The target is a putative adenylate kinase from Archaea.

Target sequence: MFEGMIVICGTPGTGKTTLGRMLERENYEVIHLTDFVKSKKLYTCYDEEFGSYVIDEERMVENLLAKREKVEKPGKPLIVEGIGATLLPKKTVHLCIILTCDPAIIEKRLKGKGYPRMKIERNIEAENLSVILGDALEKFGEEQCVQIDTTDLTKEDLLEKVKKLIRRHLKT

Starting minibinder: MIEEVRKKFEEYKDEILEILKEEGVKPYSPEMKKVAKEVLKKYGISDEEFEEVYDYYKSIEKKV

Modelled complex:
């Protein structure tokens, strides 16, 4: 049975980057997908209105899998956090964790990040429609996905929930 | 077409959320797409138009 990566996805402002950093402090191997894409220039163009780079999916997957081979150890799966993590091929993903959050909370957080107004609005609209959650379920299947609503969770509560999930799945 | 469907979604968002509440479905759950599609159809958004807008939002996942 293929042992794959662990993916943490969700709309910006749901807590995935903070969670990824906390997992790194706990000695998990984590790739922050936004930083990975930007530093290795794994994009096809820049969307001026959205203020964002468009991920080059093929190159991103190739580079990420090459990085996985170098860093993955028995019992220590690679964790990938970020919006584009749902672009990874199903067979490379063992567990997909989808963070969701009340859009009103996300909106407050995103206003503090300096995003273009349109980027904020479109991400909030997508969260209202459960787009990332729905896409992950379609792509990876319900048995591979776990949704965590972060609305009323502290970052410590979220970390403990995620560590439990990871440990449970590593025992298989 | 995307802009018109988006505006209707924002116009009827509170109604969609209220229907979810009445049905006992948590907001921001797997059922949200289905309920939003059904509500918007009552207000003139075809399944095709809805899927195009939904696909637009999925494309945001490709942008960092």
């Amino acid at each position: 049975m293929f042992e794959g990566m662990i993916v943490i996805c969700g709309t910006p402002g749901t807590g995935k980057t903070t969670l990824g950093r906390m997992l790194e402090r706990e000695n998990y191997e984590v790739i922050h997908l936004t930083d990975f894409v930007k530093s290795k220039k794994l994009y096809t163009c820049y969307d001026e209105e959205f203020g964002s780079y468009v991920i080059d999916e093929e190159r991103m997957v190739e580079n990420l899998l090459a990085k996985r081979e170098k860093v993955e150890k028995p019992g220590k799966p690679l964790i990938v956090e970020g919006i584009g993590a749902t672009l990874l091929p199903k067979k490379t993903v063992h567990l997909c964790i989808i963070l969701t959050c009340d859009p009103a909370i996300i909106e407050k957080r995103l206003k503090g990040k300096g995003y273009p107004r349109m980027k904020i609005e479109r991400n909030i609209e997508a969260e209202n429609l459960s787009v990332i959650l729905g896409d992950a379920l379609e792509k990876f299947g319900e048995e591979q996905c776990v949704q965590i609503d972060t609305t009323d969770l502290t970052k410590e509560d979220l970390l403990e929930k995620v560590k439990k999930l990871i440990r449970r799945h590593l025992k298989t | 077409m995307i802009e018109e469907v988006r505006k209707k979604f924002e116009e009827y968002k509170d109604e969609i959320l209220e229907i979810l509440k009445e049905e006992g479905v948590k907001p921001y759950s797997p059922e949200m797409k289905k309920v939003a599609k059904e509500v918007l159809k009552k207000y003139g958004i075809s399944d095709e138009e809805f899927e195009e807008v939904y696909d637009y939002y999925k494309s945001i996942e490709k942008k960092v």

Every structure and every effect on binding described here was predicted by computer, not measured.

The first variant combined F50M, Y54L, K58R and I60P in the binder's third helix. The old residues touched target L129 (from position 50), V131 (54 and 58), D135 and E138 (58, by salt bridges), and F50 and R122 (60). The result was a large predicted loss. The binder could no longer be placed reliably. Proline may have disrupted the helix, though no swap was isolated.

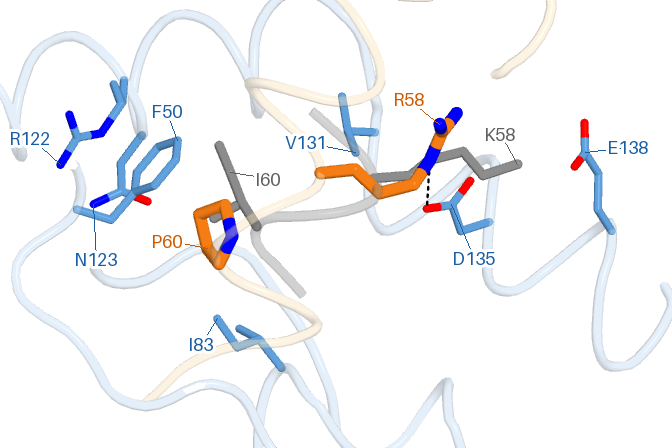
K58R and I60P near target R122, D135 and E138, with old side chains gray, new ones orange and target residues blue. Each close-up shows one of several predicted models, with close polar atoms joined by dashes; the text goes by what most predictions agree on, which may be fewer bonds.

Next came E10F, Y28Q and E61P, again on the starting design. E10 lay near the like-charged target E125, and Y28 rested on target P103 and N128. E61 touched target I83, I132 and D135 and hydrogen-bonded to T86. Together they brought a predicted loss. F10 met target E125 and N128 and Q28 moved to T100, but P61 only grazed the target. Emptying that site and putting proline in a helix probably both hurt.

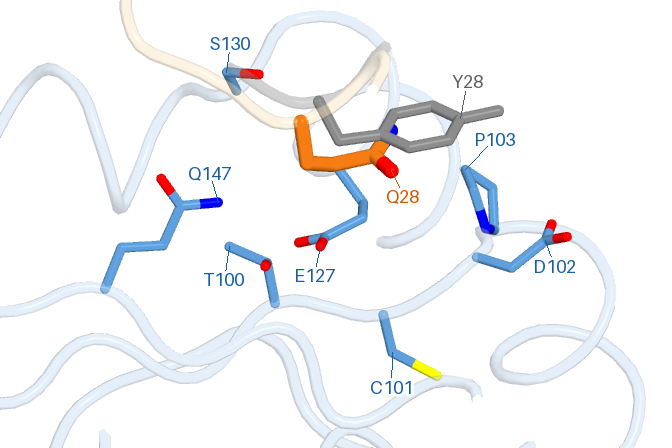
Y28Q near target T100, P103 and Q147.

Y54W enlarged a binder ring that lay against target V131. Predicted binding was essentially unchanged, and the swap was dropped. Tryptophan added target L129, but the binder's F50 lost that same contact, so the two may have cancelled.

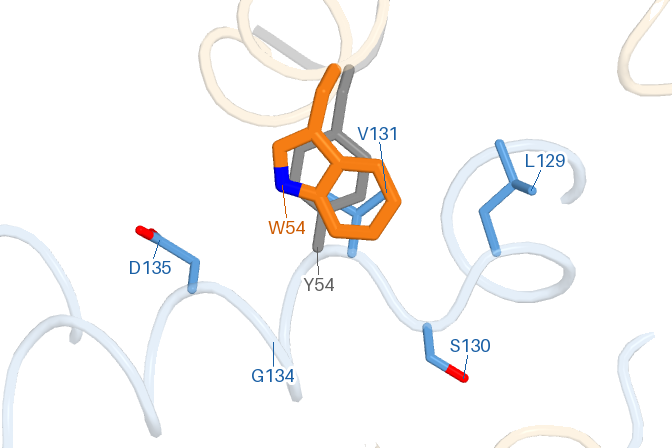
Y54W beside target L129 and V131.

K63P replaced a lysine in the binder's tail that formed a salt bridge with target D47 and touched target F50. A large predicted loss followed, with no dependable placement of the binder. Proline removes the charge and restricts the backbone, which may have upset the neighbouring backbone bonds to target Y53 and I55.

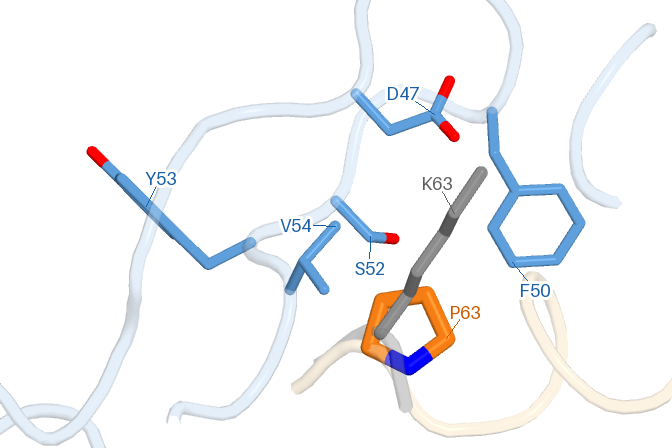
K63P near target D47, F50 and Y53.

E10S, K13H and I60V altered binder residues next to target E125, N128, and the F50 and R122 pair, respectively. This variant showed a predicted loss. H13 hydrogen-bonded to target N128, but S10 had no stable partner and V60 traded target F50 for A126. The shorter side chains may have covered too little surface.

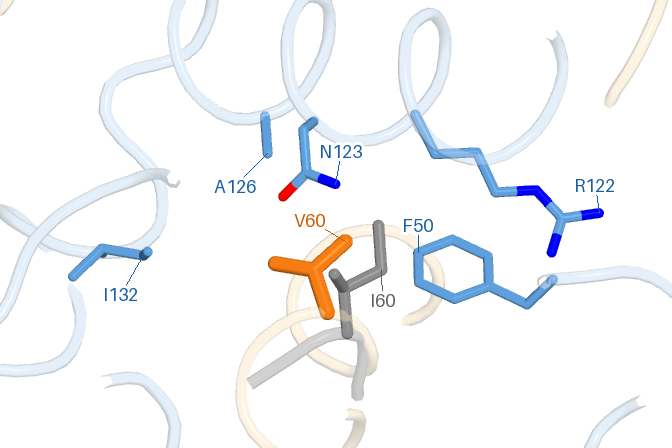
I60V near target F50, R122 and A126.

Y28R changed the binder loop residue that lay on target P103 and N128 and made a backbone hydrogen bond to Q147. It gave a predicted gain and became the best design so far. Arginine kept that bond, lay along target T100, C101 and D102, and added a salt bridge to D149 and a hydrogen bond to T151. A long, positive side chain appears well suited to this acidic patch.

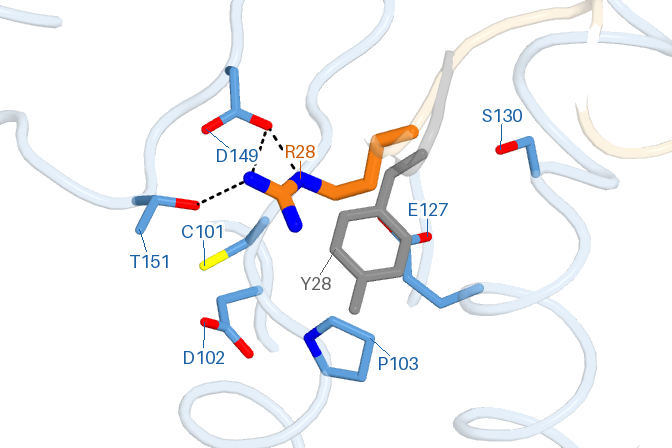
Y28R near target D102, D149 and T151.

R28Y, K33R, Y54F and Y57D were then tried together. R28 held target D149, K33 grazed target L129, and Y54 touched target V131. Y57 spanned target R122, E125, A126, L129 and V131. The predicted loss was large. R33 and F54 behaved like their predecessors, but Y28 gave up the salt bridge. D57 paired with target R122 while abandoning the hydrophobic contacts and facing E125 with a like charge, probably a costly trade.

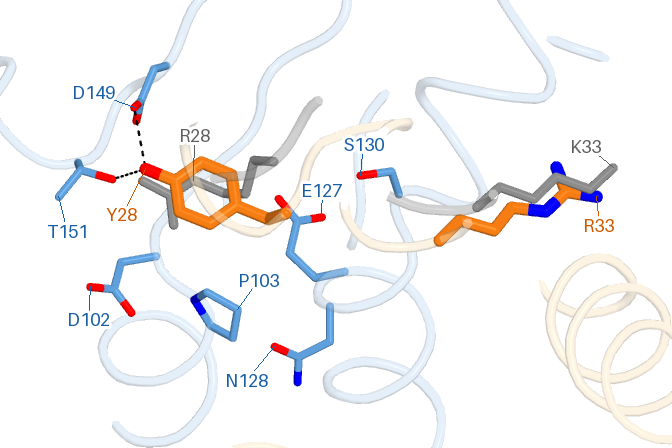
R28Y and K33R, with target D102, N128 and D149.

Another variant carried K13M, R28K, E61M and K63R. Binder K13 by now only brushed target N128, R28 and K63 paired with target D149 and D47, and E61 bonded to target T86 close to the like-charged D135. There was no clear predicted change, and the set was not kept. Both salt bridges survived, M13 reached target E125 and L129, and M61 settled against target I83, A126 and I132. Lost bonds, from binder position 28 to target T151 and from binder R6 to target E125, may have offset the new packing.

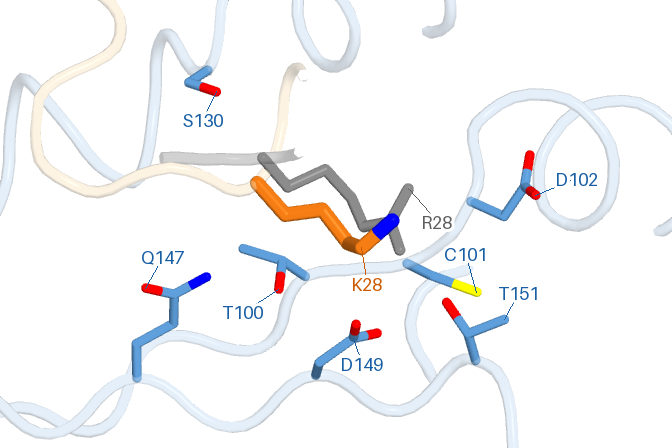
R28K near target Q147, D149 and T151.

E61M was also combined with M32V and K63Q. Binder M32 touched target N128, L129 and S130, while E61 still sat near target D135 and K63 paired with target D47. A predicted gain made this the best design so far. V32 retained only target L129, M61 lay against target N123, A126 and I132, and Q63 hydrogen-bonded to target D47 and S52. Relieving charge repulsion and adding tail bonds plausibly helped, though the credit cannot be divided.

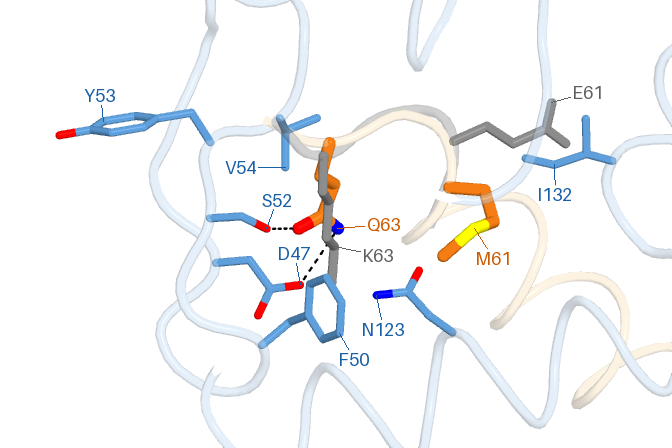
E61M and K63Q near target D47, S52, N123 and I132.

I60L reshaped the binder side chain lying against target F50 and R122. Predicted binding held level, so isoleucine stayed. Leucine touched the same two residues, as might be expected from a side chain of equal size and hydrophobicity.

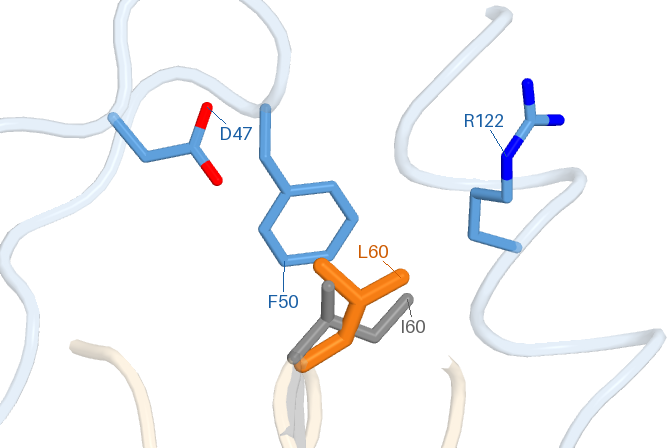
I60L beside target F50 and R122.

K62R replaced a binder lysine that now touched target L87 and paired with D135. This made no appreciable predicted difference and was set aside. Arginine kept both contacts, and a backbone hydrogen bond formed with target I55. Either positive residue seemed to serve.

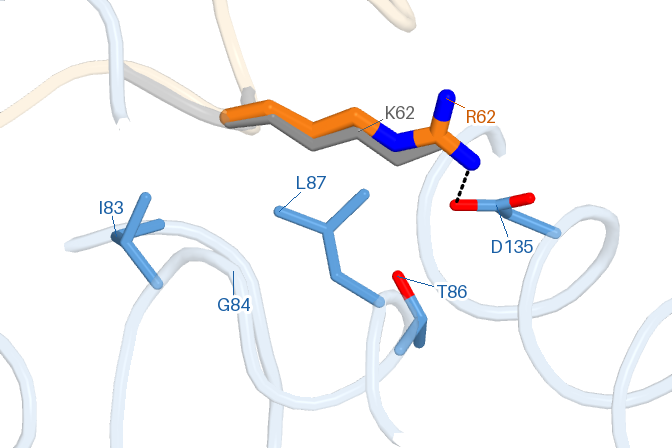
K62R near target L87 and D135.

Y54E put an acid in place of the binder ring on target V131. The outcome was a predicted loss. E54 found no lasting contact, and binder K58 lost its salt bridge to target D135. Glutamate probably covers valine poorly and is unwelcome near an acidic surface.

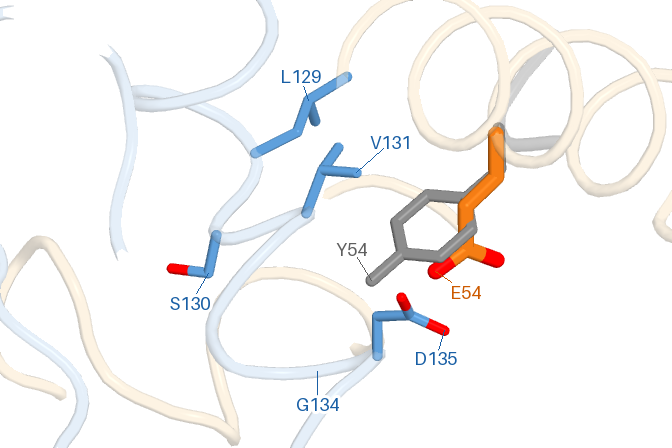
Y54E near target V131 and D135.

R6M, E10D, R28E and K58F came next. Binder R6 paired with target E125, which E10 also bordered, while R28 paired with target D149 and K58 with target D135 and E138. The variant suffered a large predicted loss. The binder shifted, M6 and D10 lacked stable contacts, E28 only skimmed target Q147, and F58 lay on target I83 and D135. Removing three positive partners of the target's acids is the likely cause.

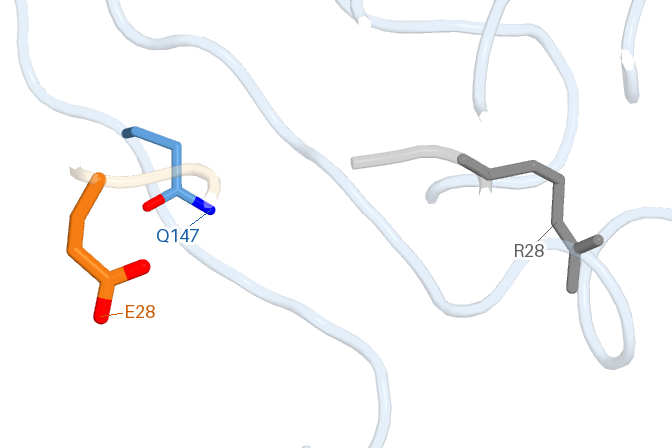
R28E near target Q147, with the old binder overlaid on the new pose.

R6Y, K13R and Y56Q changed the binder's salt-bridge partner for target E125, its light contact with N128, and a ring hydrogen-bonded to target R122. They produced a predicted loss. Y6 touched target E125 without charge pairing, R13 remained marginal, and Q56 had no steady partner. A weaker hold on target R122 and E125 may explain it.

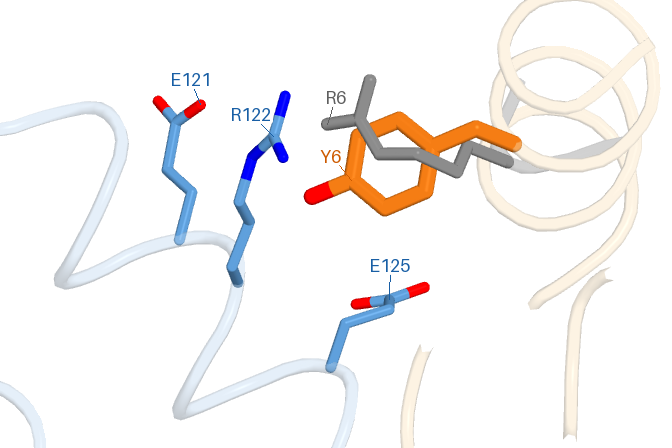
R6Y near target R122 and E125.

The following variant carried K13Q, R28N, M61E and Q63K. Binder K13 grazed target N128, R28 paired with target D149, M61 lay on target A126 and I132, and Q63 bonded to target D47 and S52. A predicted loss resulted. Q13 hydrogen-bonded to target N128 and K63 paired with D47, but N28 no longer reached D149 or T151, and E61 again faced D135. Those last two changes probably outweighed the new bonds.

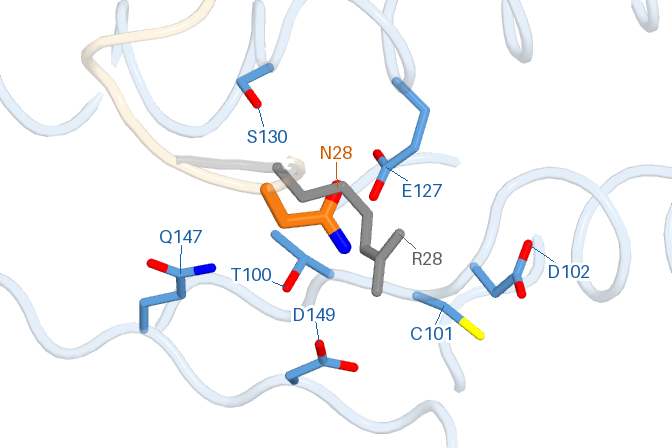
R28N near target T100, Q147 and D149.

M1G and K13L were joined with I60L and K62R. Binder M1 had no regular target contact and K13 hardly touched target N128. I60 lay on target F50 and R122, and K62 met target L87 and D135. The combination yielded a predicted gain and became the best design so far. G1 stayed free, L13 settled onto target N128, and L60 and R62 repeated their earlier contacts. Since those two were neutral singly, L13 may have contributed, or small effects may have added up.

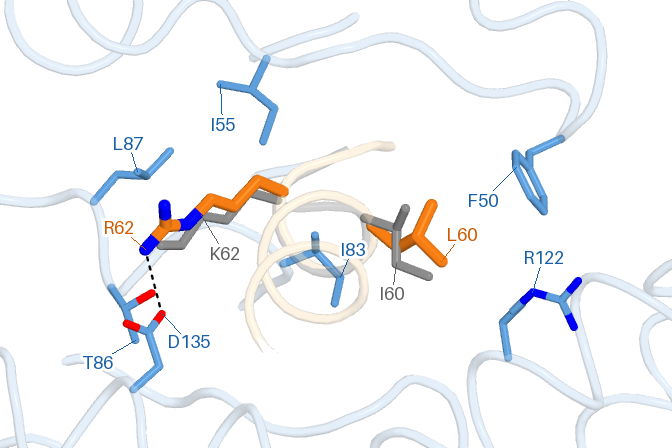
K62R and I60L near target F50, L87, R122 and D135.

E10V, I19V and V53L were made on that design. Binder E10 sat near the like-charged target E125, whereas binder I19 and V53 had no persistent target contacts. This gave a predicted gain, and all three swaps were kept. V10 rested on target E125, plausibly replacing repulsion with packing. Binder V19 and L53 stayed off the interface, so contacts cannot explain any part they played.

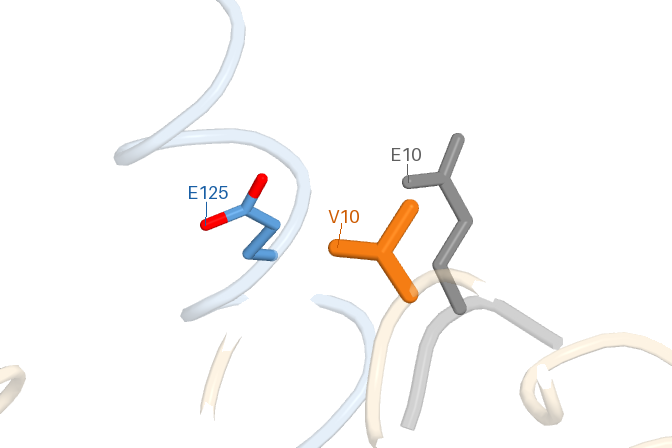
E10V beside target E125.

That variant was the best overall, with a confidently modelled interface and a large predicted gain over the start.

Final minibinder: GIEEVRKKFVEYLDEILEVLKEEGVKPRSPEVKKVAKEVLKKYGISDEEFEELYDYYKSLMRQV

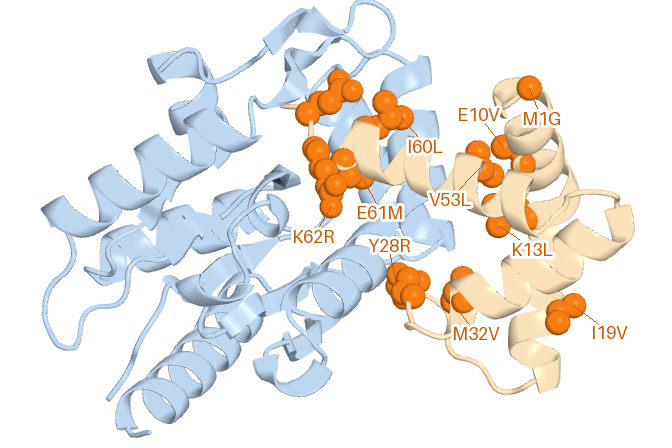
The final complex, with the target pale blue, the binder pale orange and side chains changed from the start shown as orange spheres.

The predictions favor a binder that meets this target's acids with positive charge. The clearest case is arginine at binder position 28, reaching target D149 and T151, the only swap to give a predicted gain alone. R6 facing target E125, K58 facing D135 and E138, and lysine or arginine at 62 follow the same pattern.

Between these charges, the models favor hydrophobic cover. That means aromatic rings at binder 54 and 57 over target L129 and V131, isoleucine or leucine at 60 against target F50, and methionine at 61 against target A126 and I132. With less certainty, valine and leucine suit binder 10 and 13, tyrosine at 56 holds target R122, and glutamine at 63 serves target D47 and S52.

The predictions disfavor acids at binder 54 and probably at 10, 28, 57 and 61, as well as short side chains at 28. They also argue against proline at 63, and probably in the third helix leading up to it.